Nanobody designs against the HPr family phosphocarrier protein of Butyricicoccus

The target is an HPr family phosphocarrier protein from Butyricicoccus, or possibly one domain of it. Its binding site spans several strands, a helix and a loop near the N-terminus. All structures shown here, and all gains, losses and ties in binding, are computed estimates rather than measurements.

Target sequence: KKEVPIQMITIEHTVSESVFVHAQVAAELTQKIKPLSSTVRLVKDNASVDANSILSIIGMSIKGGDHISFILSGDSEKQDAKTLSAYLSEKL

Starting nanobody: QVQLVETGGGLVQAGGSLRLSCVASGGTFSRYAFGWFRQAPGKERDFVAGITRRNGNTYYQDSVKGRFTISRDNAKNTVYLQMNSLKPEDTAVYYCKAESGPIIGDPDAPGVWGRGTLVTVSS

Numbering is sequential along each chain and follows no antibody scheme. The site includes the target's strand residues I9 to E12, V43, H67 and I71, loop residues Q7 and M8, and helix residues K78, A81, K82 and S85. Each replacement is made in the binder, on the running best, which is initially the starting nanobody.

Design 1. R53→Y replaces a CDR2 arginine that lies against the target's E12, forms a salt bridge with it and hydrogen-bonds to it through the backbone. With R53→Y, the binder is predicted to bind less tightly. The tyrosine finds no lasting contact, probably because a neutral ring cannot supply the charge pairing that holds this position to E12. R53 stays.

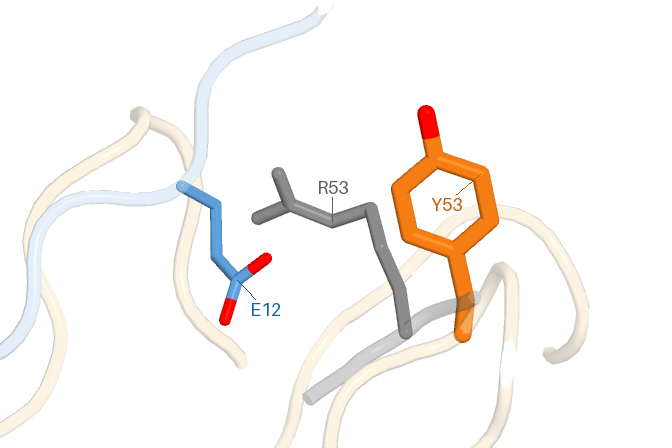
R53→Y beside the target's E12, with the old side chain in gray, the new one in orange and target residues in blue. In every panel, a dashed line is a polar contact in that particular model; some don't hold up in repeat predictions, and the text doesn't count them.

Design 2. D106→Q changes a CDR3 aspartate that rests against K78 on the target's helix and forms a salt bridge with it. Next to the running best, this variant is expected to bind far worse. It has no reliable placement on the target, so its contacts cannot be read. Glutamine is both neutral and longer, and either difference could disturb the pairing with lysine. D106 stays.

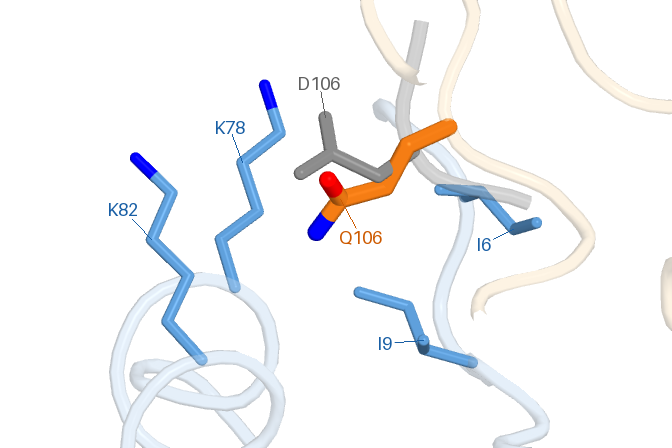
D106→Q with the target's I6, I9, K78 and K82.

Design 3. D106→R puts a positive charge in place of the same partner of K78. The replacement seems to hurt predicted binding badly and is dropped. Again the binder settles into no dependable position. A long, positive side chain is plausibly a poor neighbour for the target's lysine.

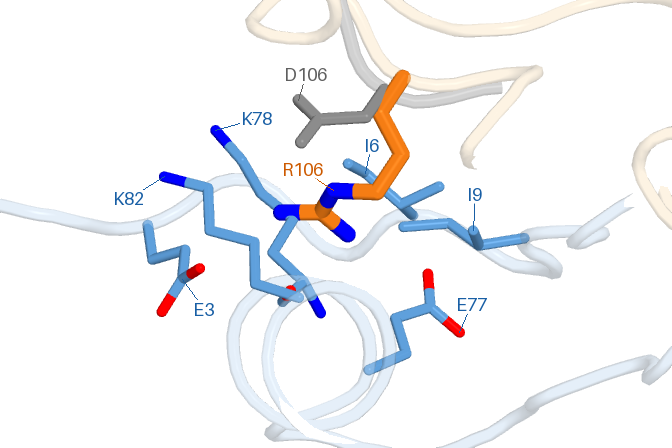
D106→R laid onto the earlier design's pose, with target residues including I9, K78 and K82.

Design 4. D106→E keeps the negative charge that pairs with K78 and adds one methylene group. The model suggests that this greatly hinders recognition of the target, so aspartate remains. The complex is too uncertain to interpret, but charge alone is evidently not enough. The short reach of aspartate, or its effect on loop shape, probably matters too.

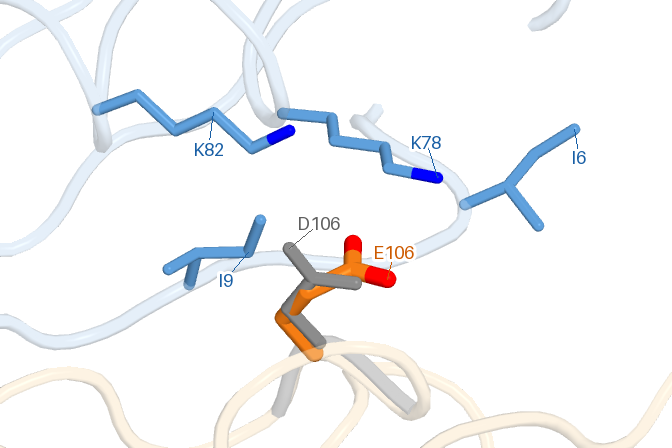
D106→E with the target's I6, I9, K78 and K82.

Design 5. R54→I replaces a CDR2 arginine that leans on the target's H67 and hydrogen-bonds to it. Carrying R54→I, the binder is expected to attach more firmly. Isoleucine keeps the contact with H67 without the hydrogen bond, while the binder's F47 and D106 newly reach the target's M8 and I9, respectively. A compact nonpolar group may sit against the histidine ring at less cost than a flexible, charged one. This becomes the running best.

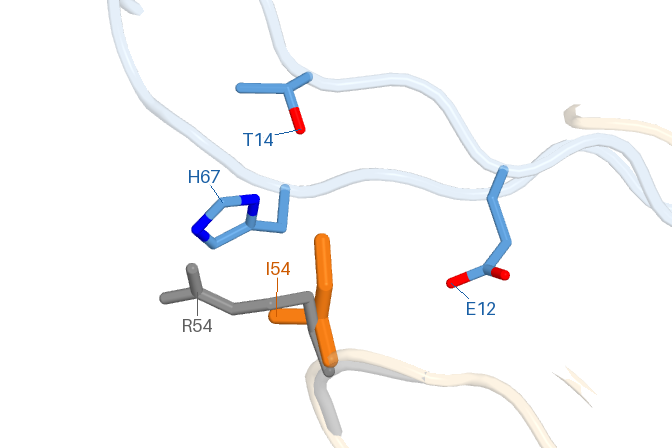
R54→I with the target's E12, T14 and H67.

Design 6. Y59→T shrinks a CDR2 side chain that covers the target's M8, T10 and I71. The predicted effect on affinity is beneficial. Of those partners, threonine keeps only I71. The binder's I104 now lies against T10, while the recent F47 and D106 contacts with M8 and I9 disappear. Removing the ring may let CDR3 settle closer to the target strand. The running best now carries R54→I + Y59→T.

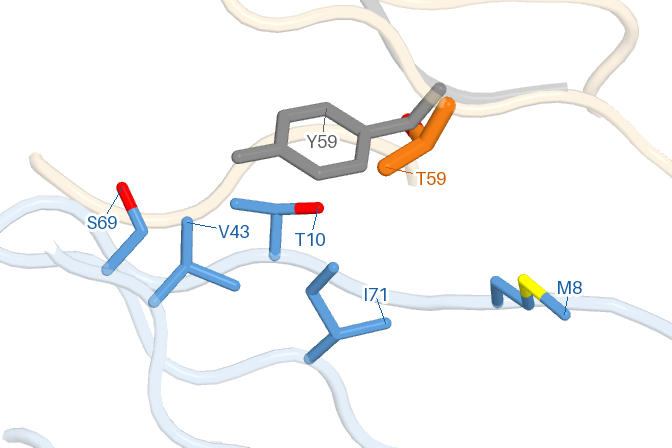
Y59→T with the target's M8, T10, V43, S69 and I71.

Design 7. G105→Y adds a ring to a CDR3 glycine that only grazes the target's Q7, M8 and I9. With G105→Y, the binder appears in the model to bind far less tightly. Tyrosine meets T10 and the binder's D106 reaches I9, but T59 loses I71. A side chain here may push the binder out of its seat, or the loop may need a backbone conformation that favors glycine. G105 stays.

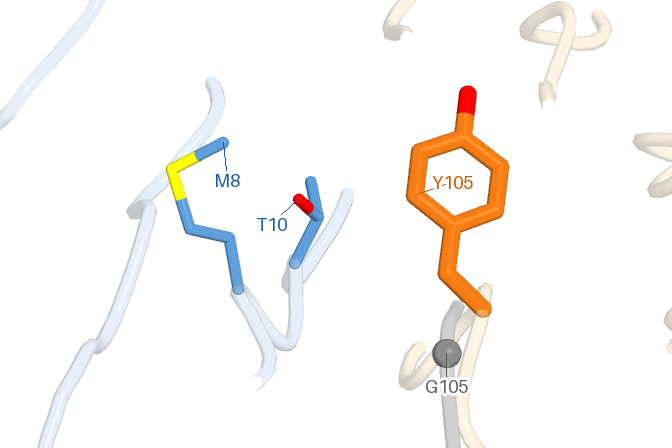
G105→Y with the target's M8 and T10.

Design 8. D106→E + D108→P changes both CDR3 aspartates that form salt bridges with the target's K78. Next to the running best, the variant is predicted to bind far worse, and both replacements are dropped. No trustworthy arrangement emerges. Proline removes a charge and restricts the backbone, but its share of the loss is unknown, since D106→E was already very damaging alone.

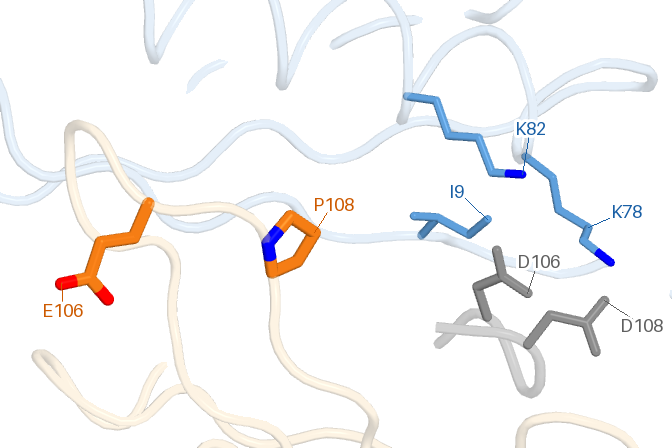
D106→E + D108→P laid onto the earlier design's pose, with the target's I9, K78 and K82.

Design 9. I104→W enlarges a CDR3 residue that lies across the target's T10 and E12 and shares a backbone-to-backbone hydrogen bond with T10. The replacement seems to hurt predicted binding severely, and I104 stays. The model cannot place this binder with confidence. The large indole may be hard to accommodate in this version of the interface, though there are no dependable contacts to show it.

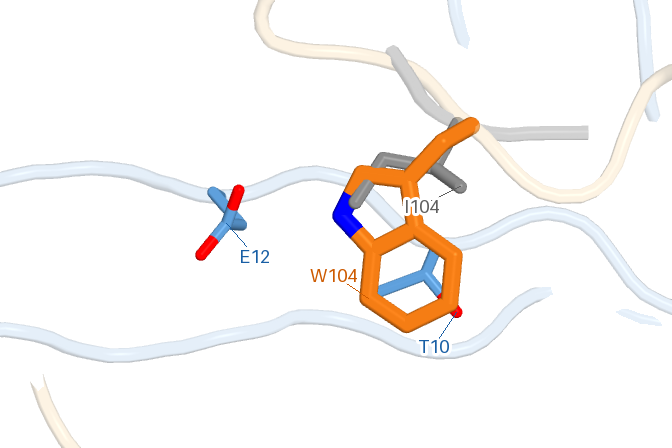
I104→W with the target's T10 and E12.

Design 10. G105→L puts a branched nonpolar side chain where glycine skims the target's Q7, M8 and I9. The model suggests that this strongly hinders recognition, and it is not kept. The binder's position becomes uncertain. As with tyrosine, crowding or lost backbone freedom is a reasonable guess.

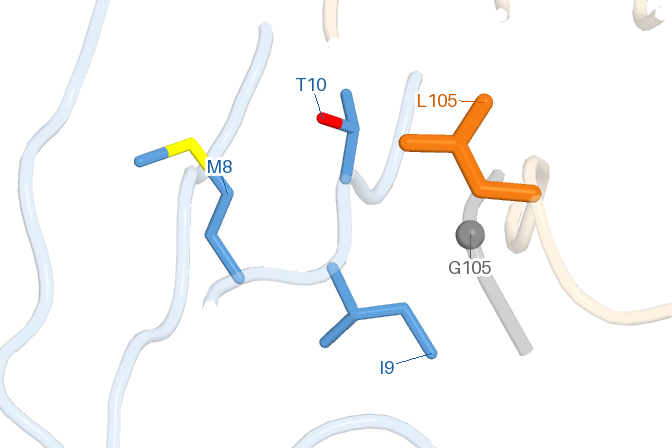
G105→L with the target's M8, I9 and T10.

Design 11. T59→Q + D106→S alters the CDR2 contact with the target's I71 and one CDR3 salt bridge to K78. Carrying both, the binder is expected to attach much less firmly, so neither is kept. Glutamine only brushes M8 and T10, and serine rests on I9 in place of K78. The missing salt bridge is a likely cause, given the other results at 106, but the two effects cannot be separated.

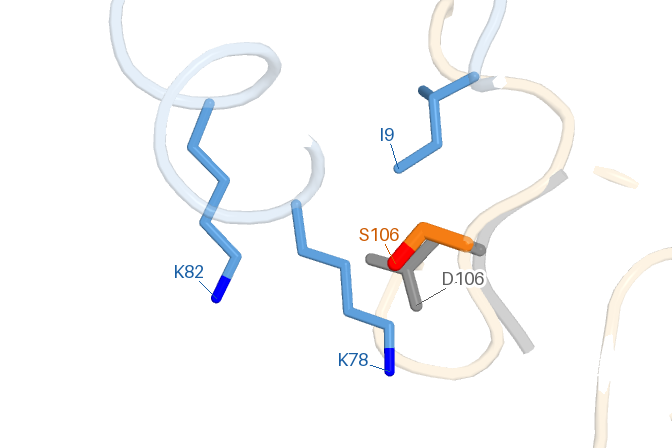
D106→S with the target's I9, K78 and K82.

Design 12. G105→N offers a small polar side chain at the glycine bordering the target's Q7, M8 and I9. The predicted effect on affinity is strongly detrimental. Asparagine hydrogen-bonds to the backbone of M8 and T10 and makes a further bond to T10, yet the binder's T59 again loses I71. The new bonds apparently do not repay the disturbance of adding a side chain. Glycine remains.

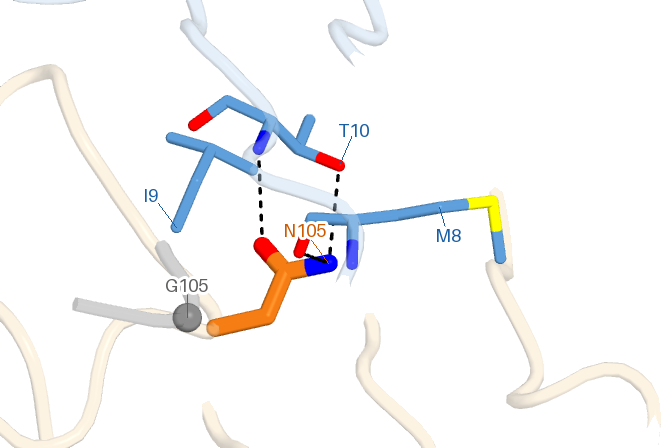
G105→N with the target's M8, I9 and T10.

Design 13. N57→V + A109→S changes a CDR2 asparagine in faint contact with the target's V43, D45 and N46, and a CDR3 alanine with no lasting target contact. With this pair, the binder is predicted to bind more tightly. Valine nestles against V43, while serine stays out of contact. Elsewhere in CDR2, I54 gains a backbone hydrogen bond to E12, N55 bonds to the backbone of H67, and T59 reaches M8. A nonpolar match with V43 may seat the whole loop better, although neither replacement is tested alone. Both join the running best.

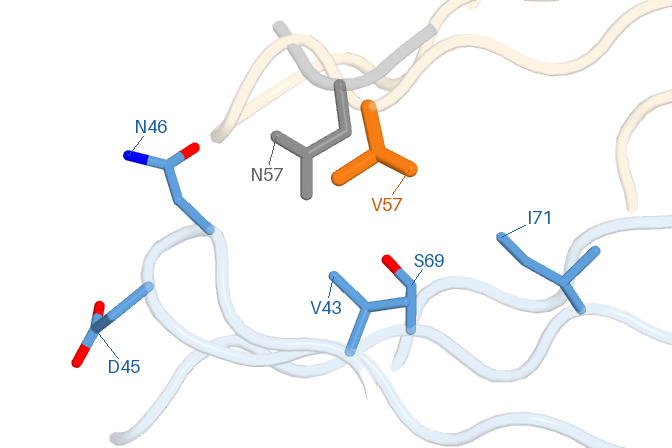
N57→V with the target's V43, D45, N46, S69 and I71.

Design 14. N55→G + I104→W removes the CDR2 side chain bonded to the backbone of the target's H67 and enlarges the CDR3 residue over T10 and E12. Next to the running best, the variant is expected to bind about equally well. Glycine makes no lasting contact, while tryptophan preserves the isoleucine's contacts and adds a hydrogen bond to E12. The binder's I54 loses its backbone bond to E12, and D108 no longer presses against K78. Gains and losses may cancel, and the running best is unchanged.

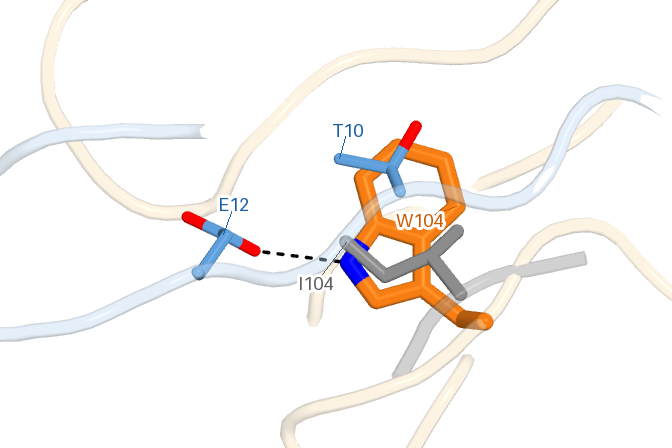
I104→W with the target's T10 and E12.

Design 15. D106→T puts a short, neutral, branched residue in place of the aspartate paired with the target's K78. It seems to hurt predicted binding greatly and is dropped. Threonine only skims I9 and K78, and the binder shifts, losing the close contacts of V57 with V43, T59 with M8 and D108 with K78. Losses as far away as CDR2 suggest that D106 helps position the entire binder.

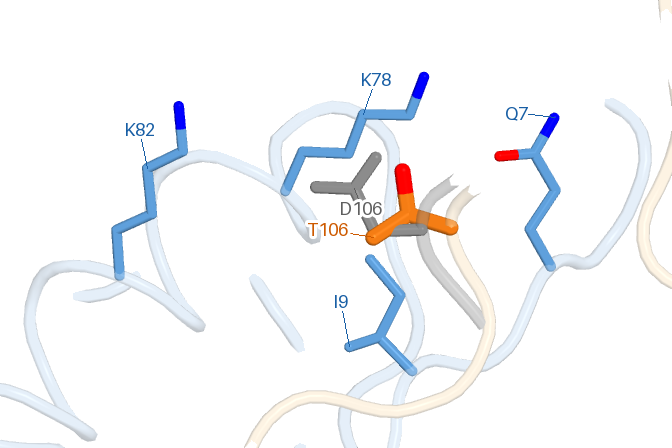
D106→T with the target's Q7, I9, K78 and K82.

Design 16. R31→S + I104→W pairs a change at a CDR1 arginine that has no lasting target contact with the enlargement over T10 and E12. The model suggests that recognition is essentially unaffected, and neither is adopted. Serine also stays clear, and tryptophan again adds its bond to E12. The binder's D46, F47 and Q61 pick up the target's I6, the first two through hydrogen bonds to its backbone. Meanwhile I54 loses its bond to E12, T59 leaves M8 and D108 loosens against K78, which may offset the gains.

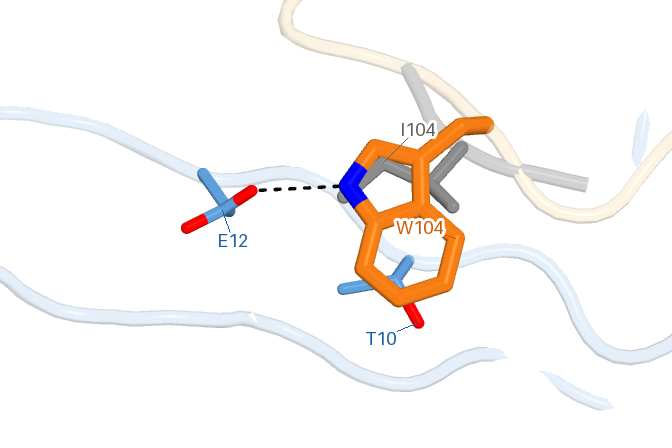
I104→W with the target's T10 and E12.

Design 17. I104→W is now made alone, again replacing the isoleucine over the target's T10 and E12. Carrying it, the binder is predicted to attach about as firmly as before, so I104 stays. Tryptophan keeps the backbone bond to T10 and adds the bond to E12, while the same I54, T59 and D108 contacts fall away. The contrast with design 9 suggests that N57→V + A109→S makes the interface more tolerant, though the contacts do not show how. The similar results of designs 14 and 16 imply that N55→G and R31→S matter little alongside tryptophan.

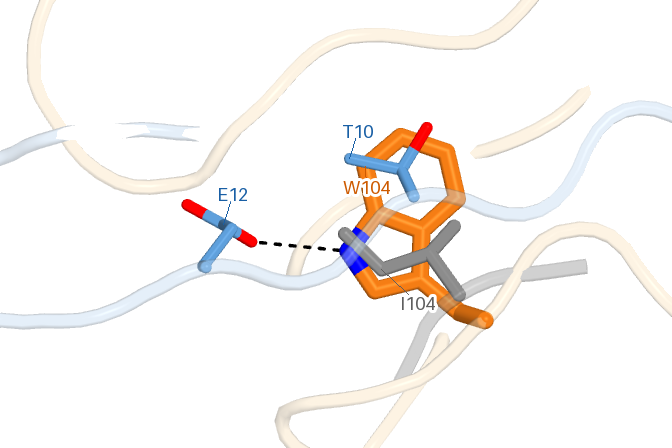
I104→W with the target's T10 and E12.

The best overall is design 13, carrying R54→I + N57→V + Y59→T + A109→S. It is predicted to bind far better than the starting nanobody, with a confidently modelled interface.

Final sequence: QVQLVETGGGLVQAGGSLRLSCVASGGTFSRYAFGWFRQAPGKERDFVAGITRINGVTTYQDSVKGRFTISRDNAKNTVYLQMNSLKPEDTAVYYCKAESGPIIGDPDSPGVWGRGTLVTVSS

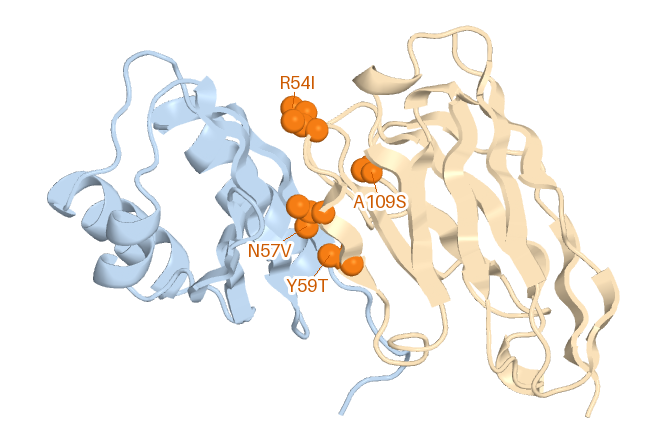
The whole final complex, with the target in pale blue, the binder in pale orange and side chains that differ from the start as orange spheres.

The predictions favor a binder anchored on the target's T10 and E12 and on its K78. In CDR3, P102 and I104 form backbone hydrogen bonds with E12 and T10, respectively, and I103 lies against A81, K82 and S85, although 102 and 103 were never varied. K78 pairs with aspartates at 106 and 108, and at 106 even glutamate is a poor substitute. Position 105 favors glycine over every side chain tried. At 104, isoleucine suffices, while tryptophan is at best neutral and can be very costly.

In CDR2, the predictions favor arginine at 53 against the target's E12, then compact side chains: isoleucine at 54 against H67, threonine at 59 against M8 and I71, and valine at 57 against V43, the last tested only with A109→S. They argue against replacing D106, filling position 105, trading away the R53 salt bridge, or assuming that an extra hydrogen bond will improve binding.